# Side chains at the interface of a minibinder and a DUF6673 protein

The target was a DUF6673 domain-containing protein from Lachnospiraceae.

Target sequence: MKVKLLGVTLNMNVEELANPDIAKKYEDGIARALIEIVDAGEETVGSEGIRKQCQAVIDTFEDMFGEEDTKKVLGERTNIFRCLDAFDEYVSLYSDVVTPAINERAEKYRRARLNER

Starting binder sequence: SLFMLDFLVYMLKTSSPGIVKKIVKELISGLIHKLNEEDVEEIIEALEENGNKDSKKHVKEIREKFKEKQ

In silico complex, binder last:
């Protein structure tokens, strides 16, 4: 199953987030981007702050998905609302997809142990 | 900026324990030096509302770091 953000299908399988190196990159990138977004909001120049906030999301997505897929999700023109909406969806990705897949596998193991009795 | 604090608060309330831990680490390393007492109390409230097993530890770390800048 491919990652989908804002209705755009990306060239990454969701199961790759079960890889510990990719999961670390995912978590570290979210935390850094979020703090950068908040820190940029303290800029007194509105357009510069917005640009930095968008760039934080762009950089995080490019690191994970590459430049082409990032442009498909976020668009040719930088838009802060689209960036924040995409980021919110991205943060939810693990809990929406990976956690259920882990729980399904734990359920399989629990059933196997019960049948051993 | 206040609206961006609301975004941080929202993320702290809703994110998994692993993400919350990383957010707290990044917050303590930099952003906390720019926060006032009211901002810090909102962040603490968000962590307590999330209520994951590490929330009390995170609250303690944030309170200690904030006091250092006083």
């Amino acid at each position: 199953m491919k990652v989908k953000l804002l209705g755009v299908t990306l060239n990454m399988n969701v199961e790759e987030l079960a890889n510990p190196d990719i999961a670390k990159k995912y978590e570290d990138g979210i935390a850094r981007a979020l703090i950068e977004i908040v820190d940029a909001g303290e800029e007194t120049v509105g357009s510069e702050g917005i640009r930095k906030q968008c760039q934080a999301v762009i950089d995080t997505f490019e690191d994970m998905f590459g430049e082409e897929d990032t442009k498909k999700v976020l668009g040719e023109r930088t838009n802060i609302f689209r960036c924040l909406d995409a980021f919110d969806e991205y943060v939810s990705l693990y809990s929406d997809v990976v956690t259920p897949a882990i729980n399904e596998r734990a359920e399989k193991y629990r059933r196997a142990r019960l049948n051993e009795r | 900026s206040l609206f961006m604090l609301d975004f941080l608060v929202y993320m702290l309330k809703t994110s998994s324990p692993g993400i919350v831990k990383k957010i707290v680490k990044e917050l303590i390393s930099g952003l906390i030096h720019k926060l006032n007492e009211e901002d810090v109390e909102e962040i603490i409230e968000a962590l307590e509302e999330n209520g994951n097993k590490d929330s009390k530890k995170h609250v303690k770390e944030i309170r200690e770091k904030f006091k250092e800048k006083q």

Every structure and binding outcome described here was predicted by computation, and none was measured.

## Helix 1 and the loop after helix 2

The first mutant combined p.Phe3Tyr and p.Met11Ile in binder helix 1 and was predicted to bind more tightly than the starting design. Neither aromatic residue at position 3 made a lasting contact. Met11 had lain against target Leu34, Phe87, Asp88 and Val91, whereas the shorter, branched Ile11 kept only Leu34 and Val91. Elsewhere, binder Ile19 reached target Tyr26, and binder Lys34 formed a salt bridge with target Glu43. Neither edit could be credited alone, and both were carried forward into the parent, the best design so far.

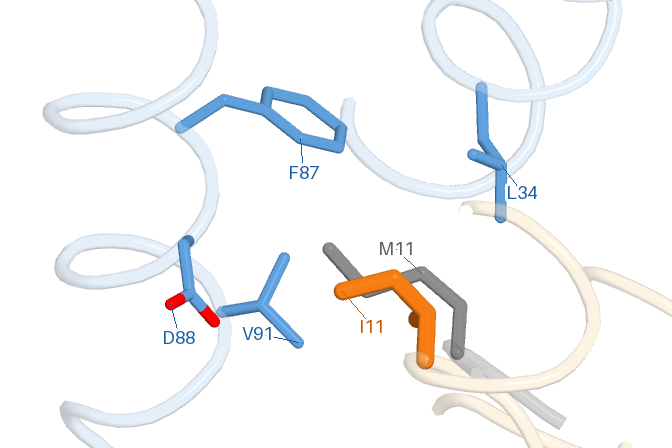
The p.Met11Ile edit, with the old side chain in gray, the new one in orange, and target Leu34, Phe87, Asp88 and Val91 in blue. Throughout, dashed lines are the polar contacts of just the one model drawn; the text goes by what most predictions agree on, which may be fewer bonds.

The loop edit p.Leu31Phe left predicted binding about the same. Leucine had covered target Ile35 and Val38, and the larger ring extended to target Asp39 as well. Binder Leu27 gained packing against target Ile35, but binder Leu8 and Lys34 lost theirs against target Val38 and Glu43, respectively. The gains and losses may have cancelled, and the parent kept leucine.

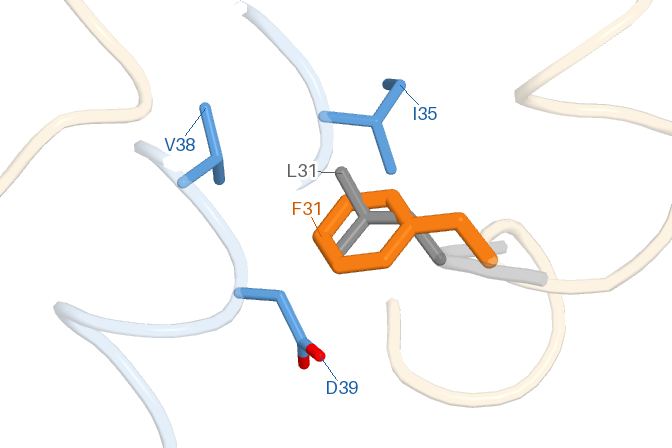
The p.Leu31Phe edit beside target Ile35, Val38 and Asp39.

## Helix 2 and its neighbors on helix 1

Reversing a charge in helix 2 with p.Lys22Glu made little difference to the score. Lysine had formed salt bridges with target Glu27 and Asp28. Glutamate still touched Glu27 but placed a negative charge near Asp28. The bridges apparently contributed little, as often happens when water competes for charged groups. The parent was unchanged.

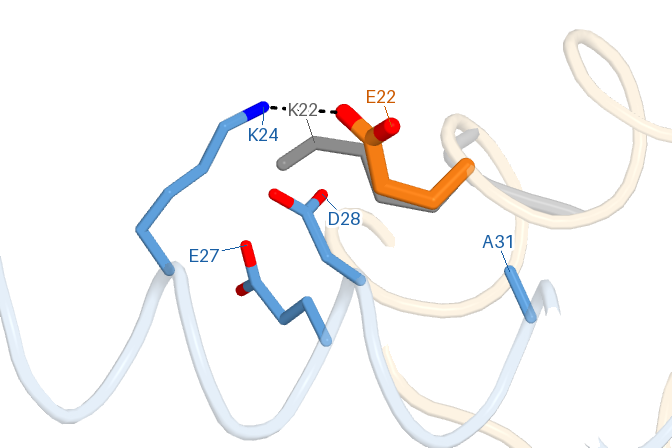
The p.Lys22Glu edit with target Lys24, Glu27, Asp28 and Ala31.

Farther along helix 2, p.Leu27Trp was strongly disfavored by the calculation and was dropped. Leucine had only grazed target Ile35, and the mutant had no reliable bound arrangement from which to read new contacts. The bulky indole may have crowded the interface or the binder's own helices.

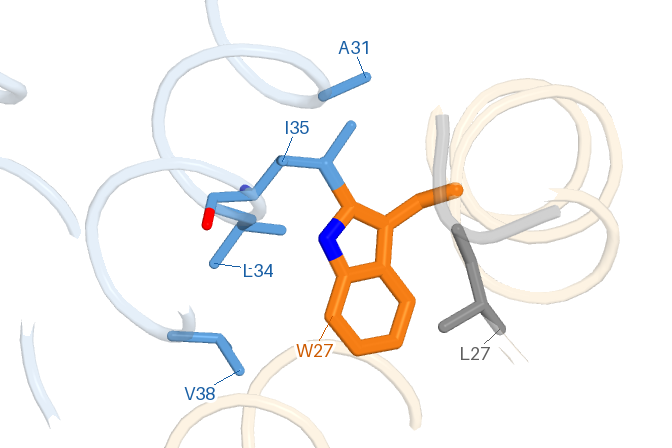
The p.Leu27Trp edit with target Ala31, Leu34, Ile35 and Val38.

A mutant pairing p.Phe7Glu in helix 1 with p.Lys22Tyr in helix 2 was predicted to bind far more weakly. Phe7 had rested on target Leu34, Leu84 and Phe87, while Glu7 lost that packing and sat near the like charge of target Asp88. Tyr22 met target Ala31 and Arg32 instead of Glu27 and Asp28. The binder shifted, bringing its Leu2 and Tyr3 onto the target and breaking the hydrogen bond from its Tyr10 to target Asp88. Putting a charge at a hydrophobic patch seemed the likelier cause, although the edits were not separated. Neither was kept.

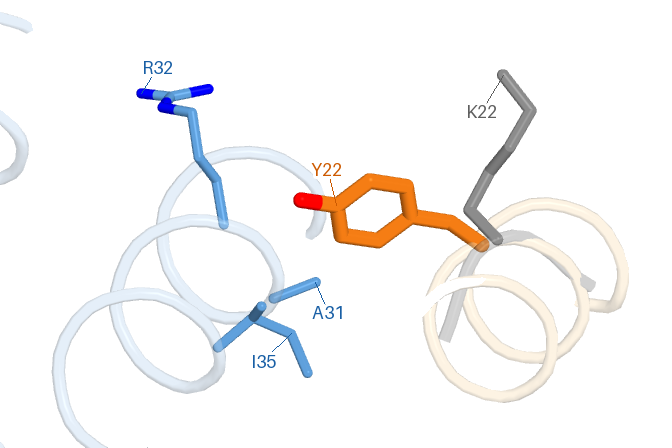
The p.Lys22Tyr edit with target Ala31, Arg32 and Ile35, the old binder superimposed on the new pose.

With p.Gly18Ser, in helix 2, the mutant scored about level with the parent. Glycine had scarcely reached target Glu27, and serine formed a hydrogen bond to it. Among other small changes, binder Lys22 gained packing against target Asp28, while binder Ile19 left target Tyr26. The added hydrogen bond brought no net advantage, and glycine stayed.

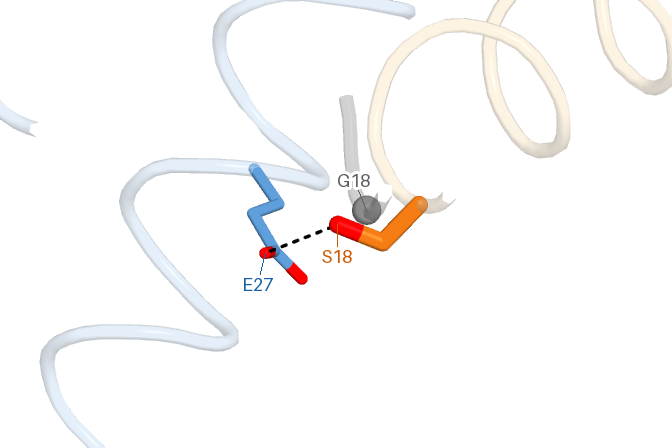
The p.Gly18Ser edit next to target Glu27.

At the same position, p.Gly18Lys made predicted binding weaker and was set aside. Lysine leaned on target Glu27 without forming a salt bridge, and binder Lys34 lost its bridge to target Glu43. Since serine had been tolerated, the length or charge of lysine may have disturbed how the binder sat. An opposite charge nearby did not guarantee a useful pairing.

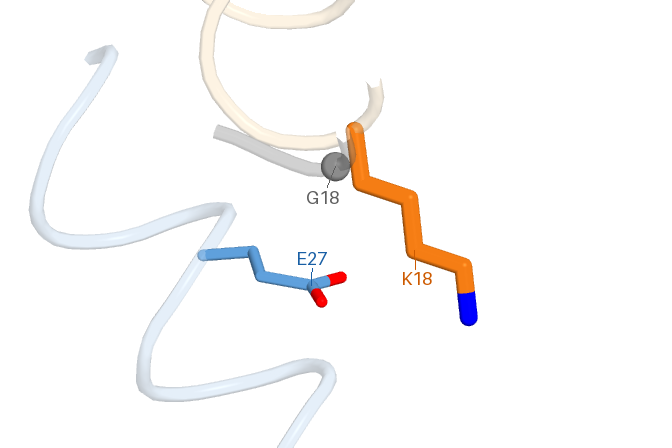
The p.Gly18Lys edit next to target Glu27.

## The hydrophobic surface around target Leu34 and Val38

The helix 1 edit p.Leu8Met was neither favored nor disfavored by the calculation. Methionine covered target Leu34 and Val38 just as leucine had, consistent with one nonpolar chain standing in for another of similar size. A backbone hydrogen bond also appeared between binder Leu2 and target Gln53, without evident benefit. The parent retained Leu8.

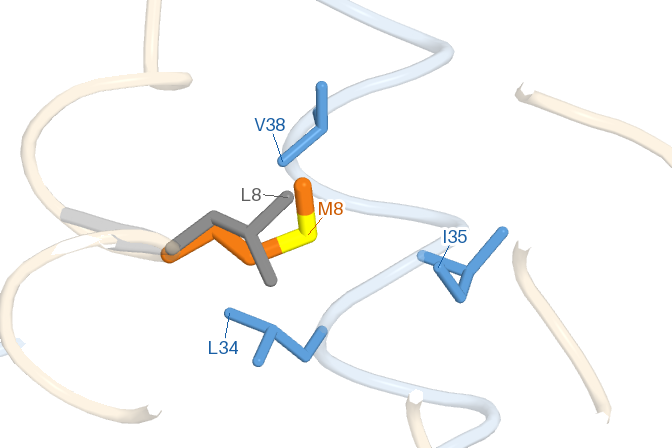
The p.Leu8Met edit with target Leu34, Ile35 and Val38.

Back on helix 2, the p.Leu27Tyr mutant was far inferior by the score and was discarded. Leucine's light touch on target Ile35 gave way to a complex that could not be modelled with confidence. Tyrosine and tryptophan had now behaved alike, suggesting that this position lacked room for a large ring, however little direct contact it made.

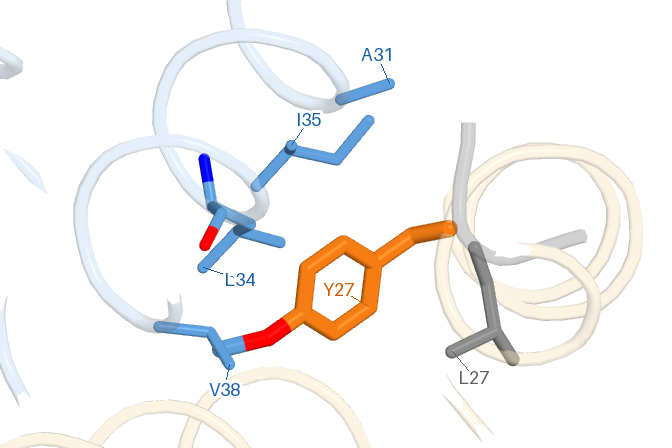
The p.Leu27Tyr edit with target Ala31, Leu34, Ile35 and Val38.

Introducing p.Leu8Gln into helix 1 gave much weaker predicted binding, so the parent stood. Leucine had sat against target Leu34 and Val38, but the glutamine mutant could not be placed reliably. Glutamine resembles the tolerated methionine in size, which pointed to polarity as the problem. An amide buried against aliphatic side chains gives up its hydrogen bonds to water and finds no replacements.

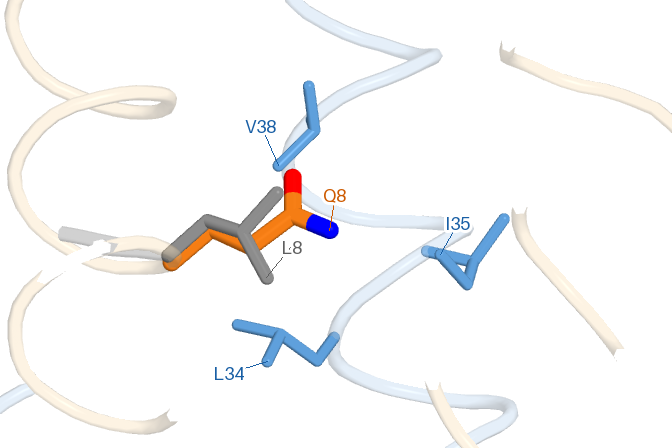
The p.Leu8Gln edit with target Leu34, Ile35 and Val38.

One helical turn earlier, p.Met4Ala was favored by the calculation and entered the parent. Methionine had spanned target Ile37, Val38 and Leu84, and alanine kept Ile37 and Val38. Binder Tyr3, previously without a steady partner, now settled against target Leu84 and Gln53 and formed a hydrogen bond with the latter. Shortening one side chain probably made room for its neighbor to engage the target.

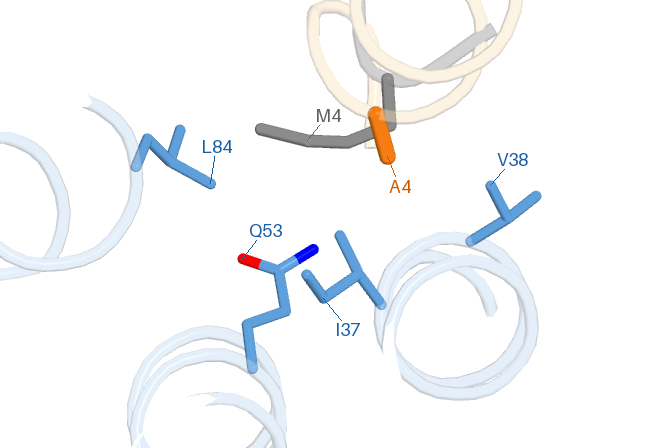
The p.Met4Ala edit with target Ile37, Val38, Gln53 and Leu84.

## The binder helices facing target Ala31 and Leu34

The helix 2 edits p.Ile19Lys and p.Ile23Val together produced a mutant predicted to bind much more weakly. Ile19 had contacted target Tyr26 and Ile30, and Ile23 had contacted target Ala31 and Leu34. No dependable pose emerged afterward. One edit put a charge into nonpolar packing and the other shortened a nonpolar side chain, so either or both could have been responsible. The parent kept both isoleucines.

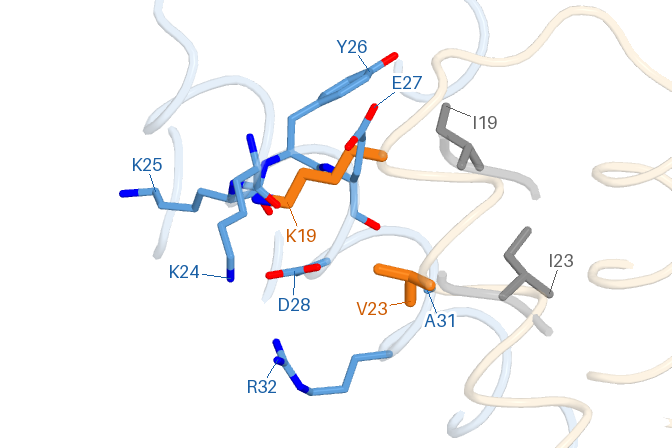
The p.Ile19Lys and p.Ile23Val mutant overlaid on the parent's pose, near target residues including Tyr26, Glu27, Asp28 and Ala31.

Predicted binding was stronger with p.Glu26Leu, also in helix 2, and this mutant became the parent. Leucine met the same target residues as glutamate had: Ala31, Arg32 and Ile35. Glutamate had shown no salt bridge to that arginine, and leucine plausibly better matched a surface of alanine, isoleucine and arginine's hydrocarbon stem. Binder Lys22 and Leu35 also gained packing against target Asp28 and Glu42, respectively, although binder Asp39 came near the like charge of Glu42.

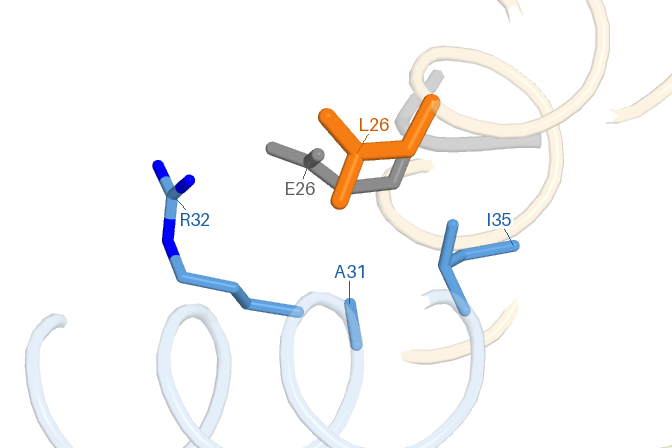
The p.Glu26Leu edit with target Ala31, Arg32 and Ile35.

Combining p.Phe7Ile in helix 1 with p.Leu26Ala in helix 2 was heavily disfavored by the calculation, and neither edit was retained. Phe7 had covered target Leu34, Leu84 and Phe87, and Leu26 had covered target Ala31, Arg32 and Ile35. The mutant's placement was too uncertain to assign contacts. Both replacements were nonpolar but smaller, so lost packing was a reasonable explanation, though the share of each edit remained unknown.

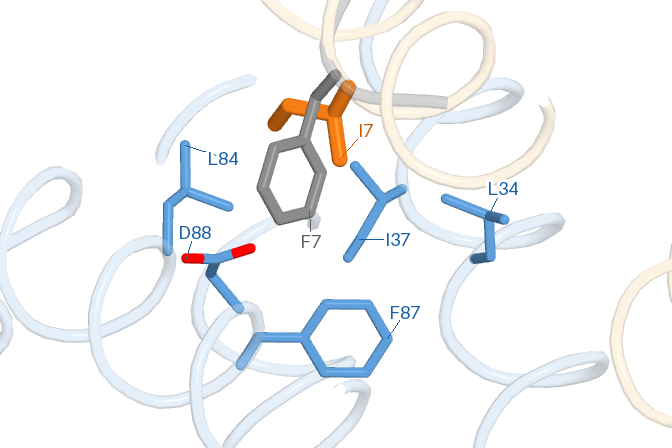
The p.Phe7Ile edit with target Leu34, Ile37, Leu84, Phe87 and Asp88.

## Helices 3 and 4 and the edge of the interface

In helix 3, p.Asp39Glu had no appreciable effect on predicted binding and was not adopted. Binder Asp39 had lain near target Glu42, and glutamate did too. Lengthening the side chain preserved its negative charge, so any repulsion presumably persisted.

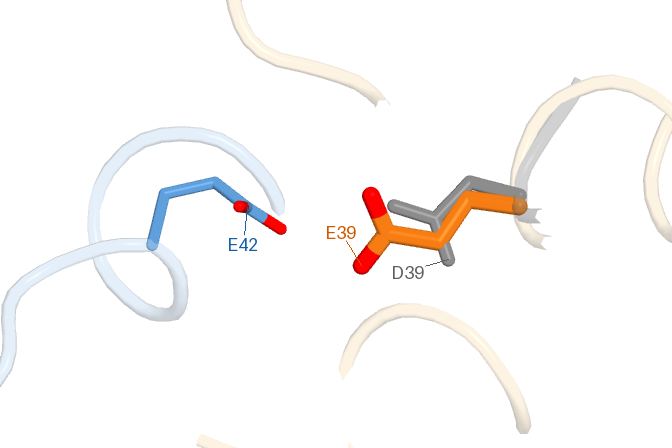
The binder's p.Asp39Glu edit near target Glu42.

The helix 4 mutant p.Lys60Ala was comparable to the parent by the score. Neither lysine nor alanine made a persistent contact with the target, which probably explained why removing the charge mattered so little. Lysine remained.

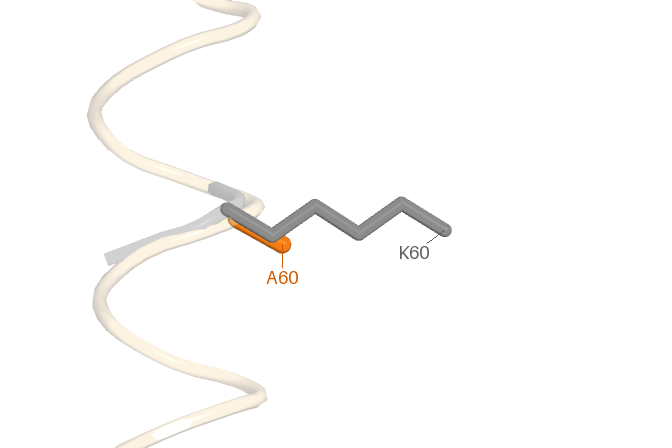
The p.Lys60Ala edit, with no target residue close enough to be drawn.

## The interface as a whole

The best design overall carried p.Phe3Tyr, p.Met4Ala, p.Met11Ile and p.Glu26Leu. It was predicted to bind far more tightly than the starting design, and its interface was modelled with confidence.

Final binder sequence: SLYALDFLVYILKTSSPGIVKKIVKLLISGLIHKLNEEDVEEIIEALEENGNKDSKKHVKEIREKFKEKQ

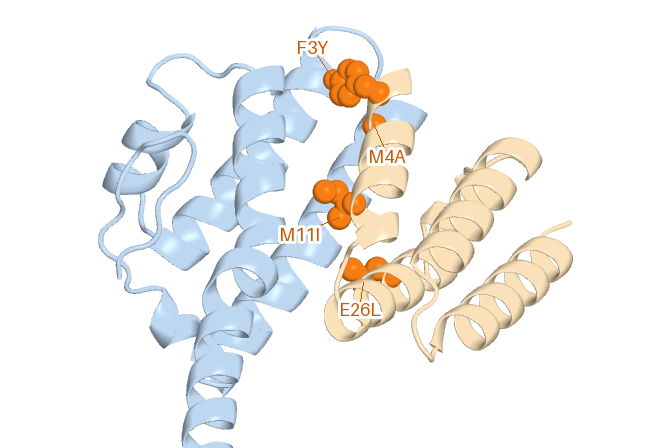
The whole final complex, with the target in pale blue, the binder in pale orange and the side chains that differ from the start as orange spheres.

The predictions favored a binder that laid two largely nonpolar helical faces on the target. On binder helix 1, this meant an aromatic Phe7 over target Leu34, Leu84 and Phe87, leucine or methionine at position 8, and Ile11 against target Leu34 and Val91. A small residue at binder position 4 appeared to let Tyr3 reach target Gln53, Ile80 and Leu84, while binder Tyr10 hydrogen-bonded to target Asp88. On helix 2 and the following loop, the aliphatic Ile19, Ile23, Leu26 and Leu31 followed the target helix along Ile30, Ala31, Leu34, Ile35 and Val38. Binder Lys22 and Lys34 added salt bridges, though those of Lys22 seemed dispensable.

The calculations argued against a polar amide at binder position 8, lysine at 18 and large aromatic rings at 27. They also disfavored replacing Phe7, Ile19 or Ile23, or shrinking Leu26, although that evidence came only from paired edits. Above all, they favored hydrophobic side chains sized to the space available.